# An antibody Fv against a bacterial tRNA ribosyltransferase

The most distinctive residue of this site is a lysine in a loop near the target's C-terminus, which the starting antibody surrounds with polar and nonpolar side chains. The target is S-adenosylmethionine tRNA ribosyltransferase from Actinomycetes, possibly just one domain of it. All structures and binding outcomes here are computer predictions, not measurements.

Target sequence: MGLGEEIVDKLAARKPESSICPSDVARDHGDDWRDLMDDVRAAAAELAAAGTVIITQGDREVDMAAAKGPIRIRRGPKWQD

Starting Fv: VH: QVQLVQSGAEVKKPGSSVKVSCKASGGSIILGDTSWVRQAPGQGLEWMGWIVPMIDRKNYAQKFQGRVIITADESSNTAYMELNSLKSEDTAVYYCAKTVAVLVVDGGIEYYQYANIWGQGTMVTVSS VL: DIVLTQTPLSLPVSLGDQASISCRSSQSLLHKYGSAWLHWYLQKPGQSPKLLIYKASNRASGVPDRFSGSGSGTDFTLKISRVEAEDLGVYFCSQLARGSPITFGAGTKLELK

Co-folded model of the target and the binder:
Amino acid sequence: MGLGEEIVDKLAARKPESSICPSDVARDHGDDWRDLMDDVRAAAAELAAAGTVIITQGDREVDMAAAKGPIRIRRGPKWQD
Amino acid sequence: QVQLVQSGAEVKKPGSSVKVSCKASGGSIILGDTSWVRQAPGQGLEWMGWIVPMIDRKNYAQKFQGRVIITADESSNTAYMELNSLKSEDTAVYYCAKTVAVLVVDGGIEYYQYANIWGQGTMVTVSS
Amino acid sequence: DIVLTQTPLSLPVSLGDQASISCRSSQSLLHKYGSAWLHWYLQKPGQSPKLLIYKASNRASGVPDRFSGSGSGTDFTLKISRVEAEDLGVYFCSQLARGSPITFGAGTKLELK
Repeated sequence: MGLGEEIVDKLAARKPESSICPSDVARDHGDDWRDLMDDVRAAAAELAAAGTVIITQGDREVDMAAAKGPIRIRRGPKWQD
Repeated sequence: QVQLVQSGAEVKKPGSSVKVSCKASGGSIILGDTSWVRQAPGQGLEWMGWIVPMIDRKNYAQKFQGRVIITADESSNTAYMELNSLKSEDTAVYYCAKTVAVLVVDGGIEYYQYANIWGQGTMVTVSS
Repeated sequence: DIVLTQTPLSLPVSLGDQASISCRSSQSLLHKYGSAWLHWYLQKPGQSPKLLIYKASNRASGVPDRFSGSGSGTDFTLKISRVEAEDLGVYFCSQLARGSPITFGAGTKLELK
């Protein structure tokens, strides 16, 4: 499953300062997209652990371990164009 | 928690190549990043490049572009750094490292924590 | 490349002293969503570097509270409130700014007078 690559593709298609939410990726997988939300969040956490993305809530980067509720996924310090 | 064990010291002649291995245990080499950093005797740290296997991405410092190849092999749980066309100034200790975050299991709960895990280093000596 | 300039390069101390090490970046490391990605490491003789402070001011797991980091933009400081024998070694700053290669300062050797 290439959910990590899908996250990267979604972010790459947007302006550098933009963000996505996990549902932006999950909805591409059809009507049962809610079943993928945990998998997309896990892929985002793995990308954050590599520095490829950061996880934000509001205008703040948050630690994935501390994040509760909706998140935004943004380009991180090791993002490669 | 993941640990990184590197291959042993090497003595090389100018113009040859070296390939250093970095084997993970207690975790997967393909999770997160693996960076390669070197340190010449008595000198500071110099980043060489990194690989993020999950998304098939790598990045090399400009200085090493064209001479360095960084790979990761899931089946052997090992990352590699190959440096070609060696010169005497390539004499250094070479480290592999996880430099952003690592997977931690605490009380049965998995989470990523900002942390570094470094291999023990591999001395590469280039002399004629 | 972002250049990190550390001062001093050598810092002689007595045990129990306060120590302060500066890291200056050639470009701003401001991060819109939080602290700059500026890290501090300690390398003891014959050992790999060990992370002390991440993102300017956050102590890594297991790091004593006598270590603190501060700063933003271009100027960063590591302080040790009371130097102990185990704190001796070389301190490096490092940055992971977006769109730039990872770079390190040249190091500051903390040593006994």

HC and LC mark the antibody's heavy and light chains, each numbered sequentially. The lysine is target K78. At the start, it forms a salt bridge with HC D33, hydrogen-bonds to HC S35 and T99, and rests against HC W50 and LC L96. Nearby, heavy-chain loops cover the alanine-rich helix bearing target E46, A49 and A50, while the light chain reaches toward target E61 and R74.

Each mutant is built on, and compared with, the incumbent: the best design up to that point.

## CDR-H1 and CDR-L1

Problem: Predicted binding after HC G32D: up, down or flat?

Solution: Down, sharply. In CDR-H1, HC G32 just grazes target E46, A49 and A50. With aspartate there, the antibody cannot be placed reliably on the target, so there are no new contacts to read. The likely difficulty is fitting a side chain so close to the helix, perhaps aggravated by the negative charge of target E46. Glycine stays.

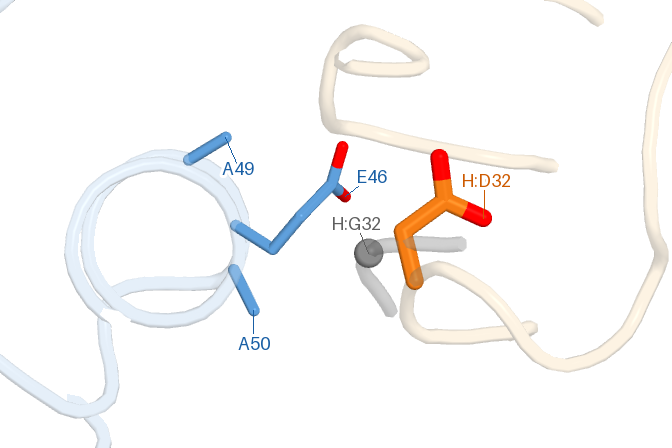
HC G32D near target E46, A49 and A50, with the old residue in gray, the new one in orange and the target's residues in blue. Each close-up shows one of several predicted models, with close polar atoms joined by dashes; the description keeps to bonds found in a majority of the models.

Problem: What are LC Y33N and G34A, made together, likely to do to binding?

Solution: Likely enhance it. In CDR-L1, LC Y33 spreads across target I54, T56, D59, R60, E61 and R74. The smaller asparagine gives up most of that surface but keeps the hydrogen bonds to target R74 and the E61 backbone, and adds one to the backbone of target D59. LC A34 brushes target I54 and E61, where glycine made no lasting contact, and the LC S35 backbone now bonds to target E61. A compact polar group may suit this charged patch, but neither substitution can be credited alone. Both enter the incumbent.

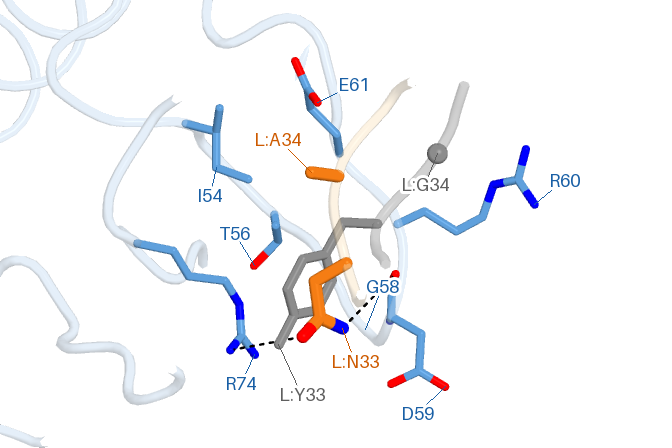
LC Y33N and G34A beside target I54, D59, E61 and R74.

Problem: Would LC S35P hurt how this antibody sticks to the target?

Solution: No, it is predicted to help a great deal. LC S35 hydrogen-bonds to target E61 through both backbone and side chain; proline replaces those bonds with simple packing. Across the interface, the HC G32 backbone gains a bond to target E46, and HC T99 and A101 settle against target A49 and A45, respectively. HC V100 leaves target A49 and A50, and HC S35 loses its bond to target K78. A nonpolar residue here may let the whole Fv seat better. Proline joins the incumbent.

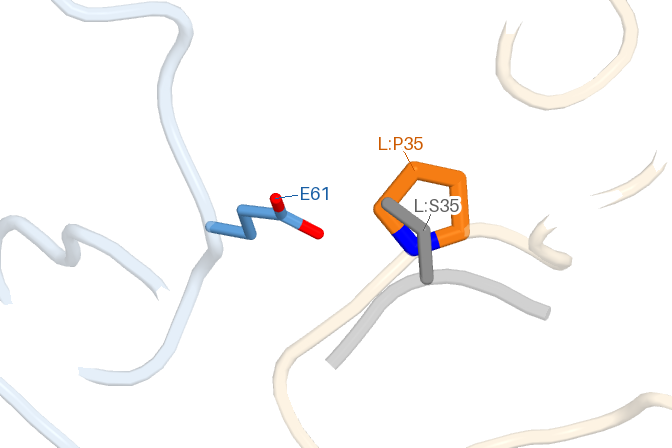
LC S35P next to target E61.

Problem: Suppose someone swaps in HC L31T. Is that an upgrade for predicted binding?

Solution: No, more of a wash. Leucine and threonine both lean on target E46, suggesting that this CDR-H1 contact is undemanding. In the light chain, LC N33 trades its bonds to the backbone of target D59 and E61 for contact with target E17, and other small shifts bring no net benefit. The incumbent keeps leucine.

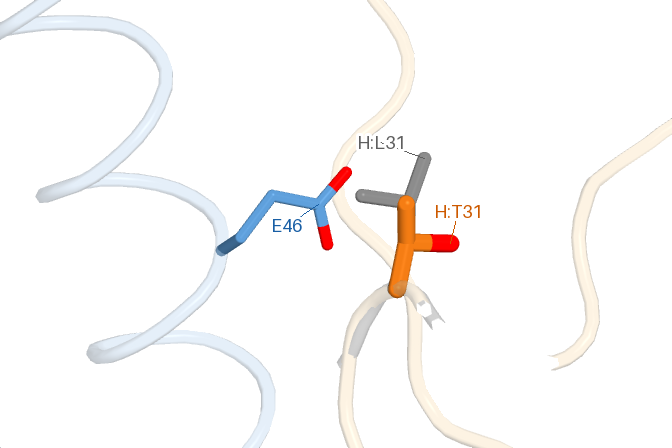
HC L31T against target E46.

## Around target D63, K78 and A50

Problem: Tell me whether LC Y54L affects how the antibody binds.

Solution: It seems to: predicted binding weakens greatly. LC Y54, in CDR-L2, hydrogen-bonds to target D63. Leucine is shorter, has no hydroxyl and makes no persistent contact with the target. Other contacts go too, including HC Y112 with target M64 and LC W37 with target I54. The tyrosine probably anchors this edge of the interface, and it is retained.

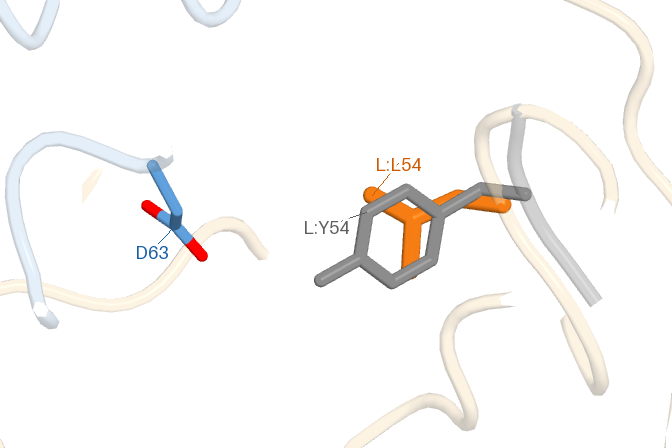
LC Y54L facing target D63.

Problem: Categorise the expected effect of HC D33N: affinity-enhancing, affinity-reducing or affinity-neutral.

Solution: Strongly affinity-reducing, as modelled. Asparagine is nearly the same shape as aspartate and still touches target A50, but it cannot form the salt bridge to target K78. HC M54 also loses target A43, and some light-chain contacts lapse. Because shape changes so little, charge is the likely cause: an enclosed lysine benefits from a negative partner. Aspartate remains.

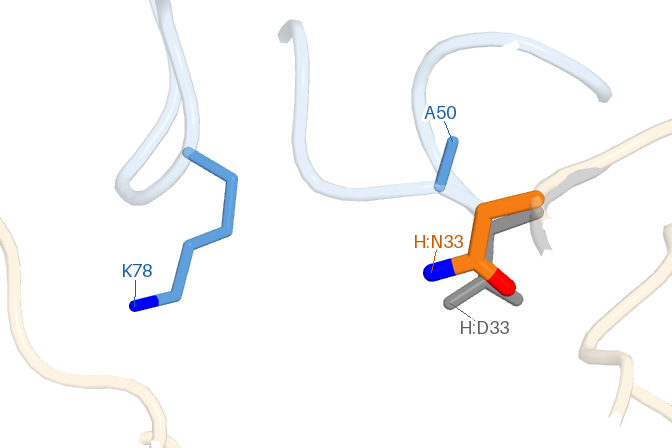
HC D33N with target A50 and K78.

Problem: After HC G32K, does computed binding go up, go down or stay flat?

Solution: Down, a long way. In the incumbent, the HC G32 backbone hydrogen-bonds to target E46. Lysine might seem a natural partner for that glutamate, yet the mutant yields no trustworthy binding arrangement. With both charges faring badly, lack of room or a need for glycine's backbone flexibility is a better explanation than electrostatics. The substitution is dropped.

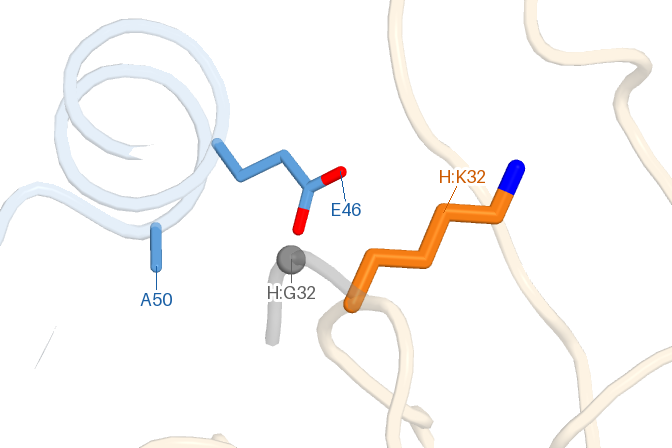
HC G32K near target E46 and A50.

Problem: What is HC V52G likely to do to binding?

Solution: Likely diminish it severely. HC V52, in CDR-H2, sits against target A50; with glycine, the prediction no longer settles on a convincing complex. An alanine offers only a methyl group, so the antibody must supply the bulk for a close fit. Removing valine may leave a cavity and loosen the loop. The incumbent stands.

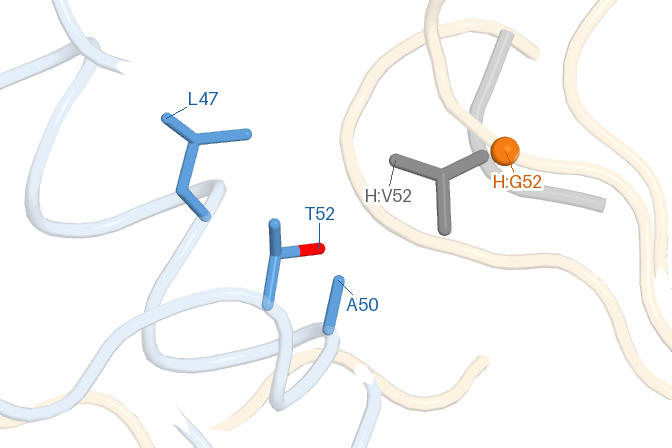
HC V52G overlaid on the incumbent's pose, with target L47, A50 and T52.

## The CDR3 loops

Problem: Would HC Y111I hurt the antibody's hold on the target?

Solution: Yes, it is predicted to hurt. Tyrosine and isoleucine at this CDR-H3 position both contact target A65, so the contacts alone do not explain the loss. A flat ring may cover the target's surface better than a short, branched side chain. Tyrosine is kept.

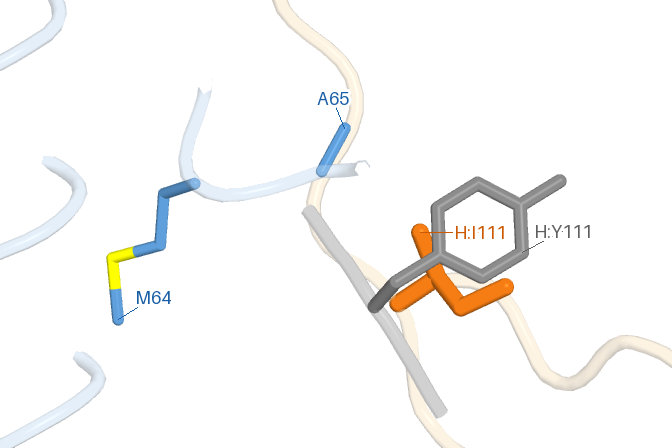
HC Y111I beside target M64 and A65.

Problem: Suppose LC L96K is swapped in. Would that be an upgrade?

Solution: No, a predicted downgrade. LC L96, in CDR-L3, nestles against target P77 and K78, whereas lysine makes only glancing contact with them. Leucine suits the proline ring and the hydrocarbon stem of target K78. Lysine probably forfeits that fit while placing one positive charge near another. It is not carried forward.

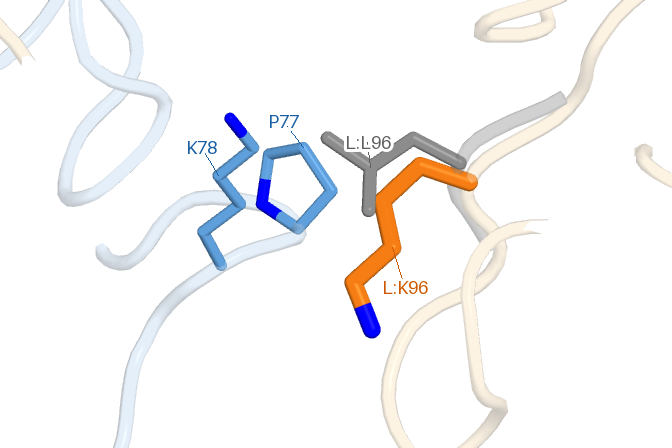
LC L96K alongside target P77 and K78.

Problem: Tell me whether the pair HC L31S and LC R98Q affects binding.

Solution: It seems to: modelled binding weakens. HC S31 hydrogen-bonds to target E46 where leucine rested against it. LC R98 bonds to the backbone of target R75 and G76 and touches P77; glutamine instead makes a backbone bond with target P77 and contacts W79. The Fv shifts, with HC I55 losing target T52 while HC V100 regains target A49 and A50. Losing arginine's reach may matter, but the two substitutions cannot be judged separately. Neither is kept.

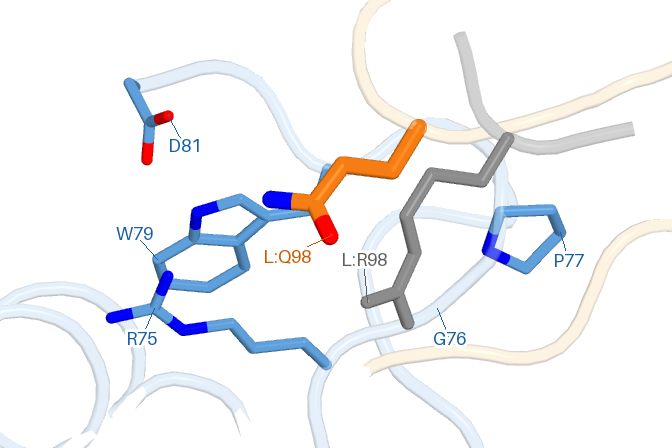
LC R98Q near target R75, G76, P77 and W79.

## The helical face and the loop beside it

Problem: Categorise HC I55H by its predicted effect: affinity-enhancing, affinity-reducing or affinity-neutral.

Solution: Predicted to be heavily affinity-reducing. HC I55, in CDR-H2, tucks among target G4, E5, V8, L47 and T52, where the first helix meets the alanine-rich one. With histidine, no dependable docking emerges. A flat, polar ring is presumably a poor match for this largely hydrophobic niche. Isoleucine stays.

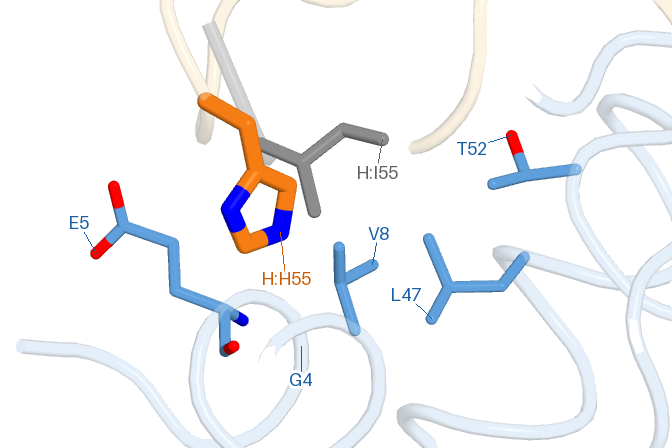
HC I55H overlaid on the incumbent's pose, among target G4, E5, V8, L47 and T52.

Problem: Expected binding after HC L31F: up, down or flat?

Solution: Flat. Phenylalanine lies against target E46 just as leucine does. Since both a small polar residue and a large aromatic one are tolerated, this side chain probably has space around it and contributes little. The incumbent is unchanged.

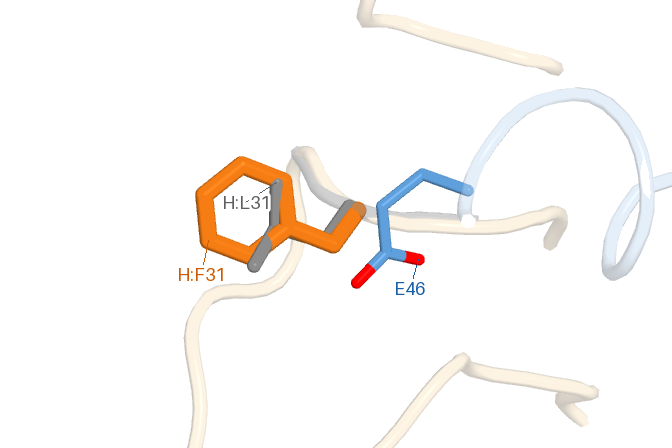
HC L31F against target E46.

Problem: What is HC T99N likely to do to binding?

Solution: Likely enhance it, and by a lot. At the base of CDR-H3, threonine presses against target A49, while asparagine only skims target A49, A50 and K78. The clearer changes are in CDR-L1: LC N33 exchanges its bonds to the backbone of target D59 and E61 for a bond to R74 and contact with E17, and LC P35 gains target I54. HC L31T produced a similar rearrangement without benefit, so these contacts do not account for the gain. This mutant becomes the incumbent.

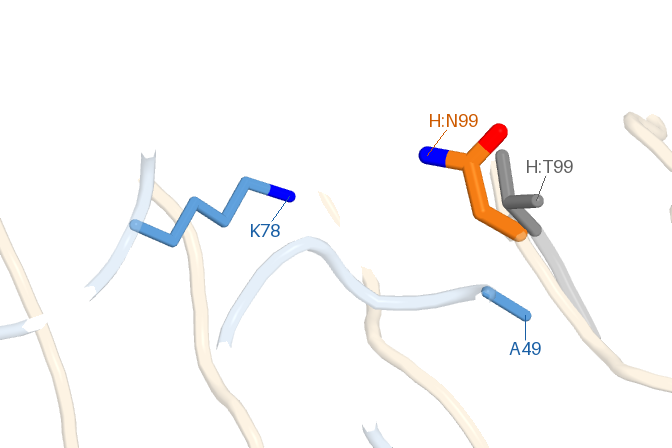
HC T99N near target A49 and K78.

Problem: Would HC G32S together with HC N59R hurt how the antibody sticks?

Solution: Yes, the pair is predicted to hurt badly. Serine bonds to the backbone of target A50, replacing glycine's backbone bond to target E46. At HC position 59, in CDR-H2, both residues scarcely reach target Q80. LC N33 loses target E17 and R74, and LC P35 loses target I54. The earlier substitutions of HC G32 make serine the likelier cause, though this mutant does not isolate it. Both are discarded.

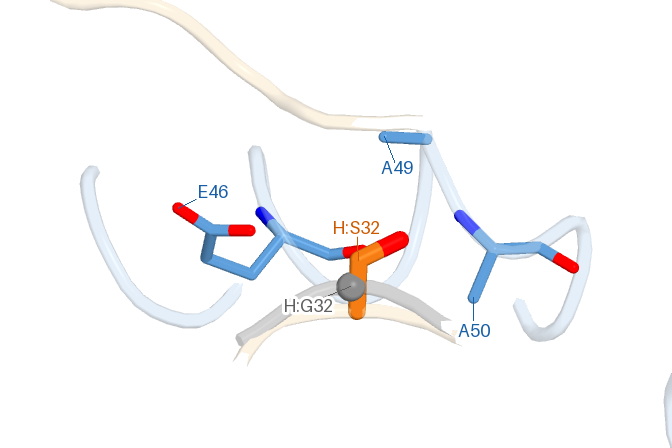
HC G32S beside target E46, A49 and A50.

Problem: Suppose HC Y111D goes in. Is that an upgrade for computed binding?

Solution: No, a downgrade. Aspartate still touches target A65, and LC K55 gains a salt bridge with target D63, but LC N33 loses target E17 and R74, and LC P35 loses target G76. As with isoleucine, merely reaching the alanine is not enough, which suggests that tyrosine's size or ring matters. The incumbent retains it.

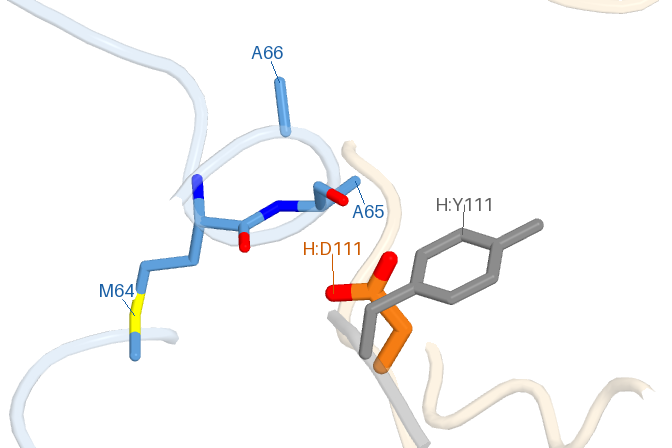
HC Y111D near target M64, A65 and A66.

Problem: Tell me whether LC P35F affects predicted binding.

Solution: It doesn't appear to. In the incumbent, proline lies against target I54 and G76. Phenylalanine instead contacts target E61 and V62, and its backbone bonds to E61. LC N33 moves from target E17 and R74 toward D59 and E61. The loop seems to have alternative, comparable arrangements, so the earlier gain over serine may owe more to nonpolar character than to proline's rigidity. Proline stays.

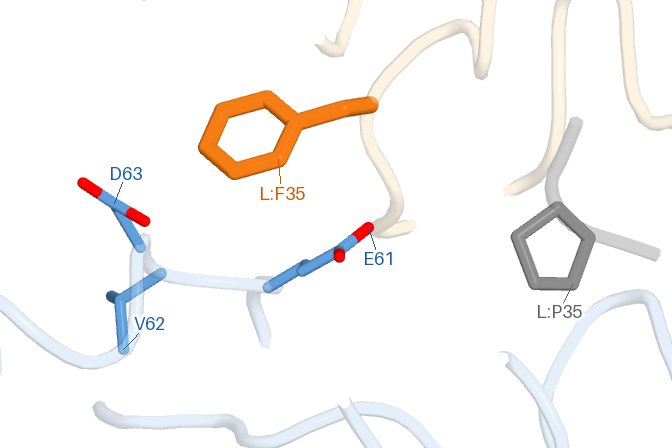
LC P35F with target E61, V62 and D63, the incumbent overlaid on the mutant's pose.

## The whole interface

The best design carries LC Y33N, G34A and S35P with HC T99N. Its interface is modelled with confidence, and it is predicted to bind far better than the starting Fv.

Final sequence: VH: QVQLVQSGAEVKKPGSSVKVSCKASGGSIILGDTSWVRQAPGQGLEWMGWIVPMIDRKNYAQKFQGRVIITADESSNTAYMELNSLKSEDTAVYYCAKNVAVLVVDGGIEYYQYANIWGQGTMVTVSS VL: DIVLTQTPLSLPVSLGDQASISCRSSQSLLHKNAPAWLHWYLQKPGQSPKLLIYKASNRASGVPDRFSGSGSGTDFTLKISRVEAEDLGVYFCSQLARGSPITFGAGTKLELK

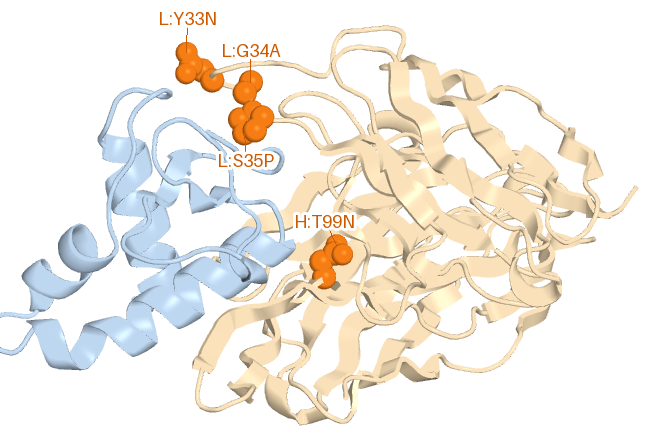
The final complex, with the target in pale blue, the antibody in pale orange and the side chains that differ from the start as orange spheres.

At target K78, the predictions favor a negative partner, HC D33, with nonpolar walls from HC W50 and LC L96. Avoid neutralising the aspartate or putting a positive charge in place of the leucine.

Along the target's helices, they favor close fit: glycine at HC 32, valine at HC 52 against target A50, and isoleucine at HC 55 between target V8 and L47. Avoid adding a side chain at the first, removing it at the second or placing a polar ring at the third. Asparagine is strongly preferred to threonine at HC 99, for unclear reasons, while HC 31 accepts leucine, threonine or phenylalanine.

Around target E61 to A65, they favor tyrosine at LC 54 to hydrogen-bond with target D63, and tyrosine at HC 111 over the smaller residues tried. In CDR-L1, they favor asparagine and alanine as a pair at LC 33 and 34, followed by a nonpolar proline or phenylalanine at LC 35.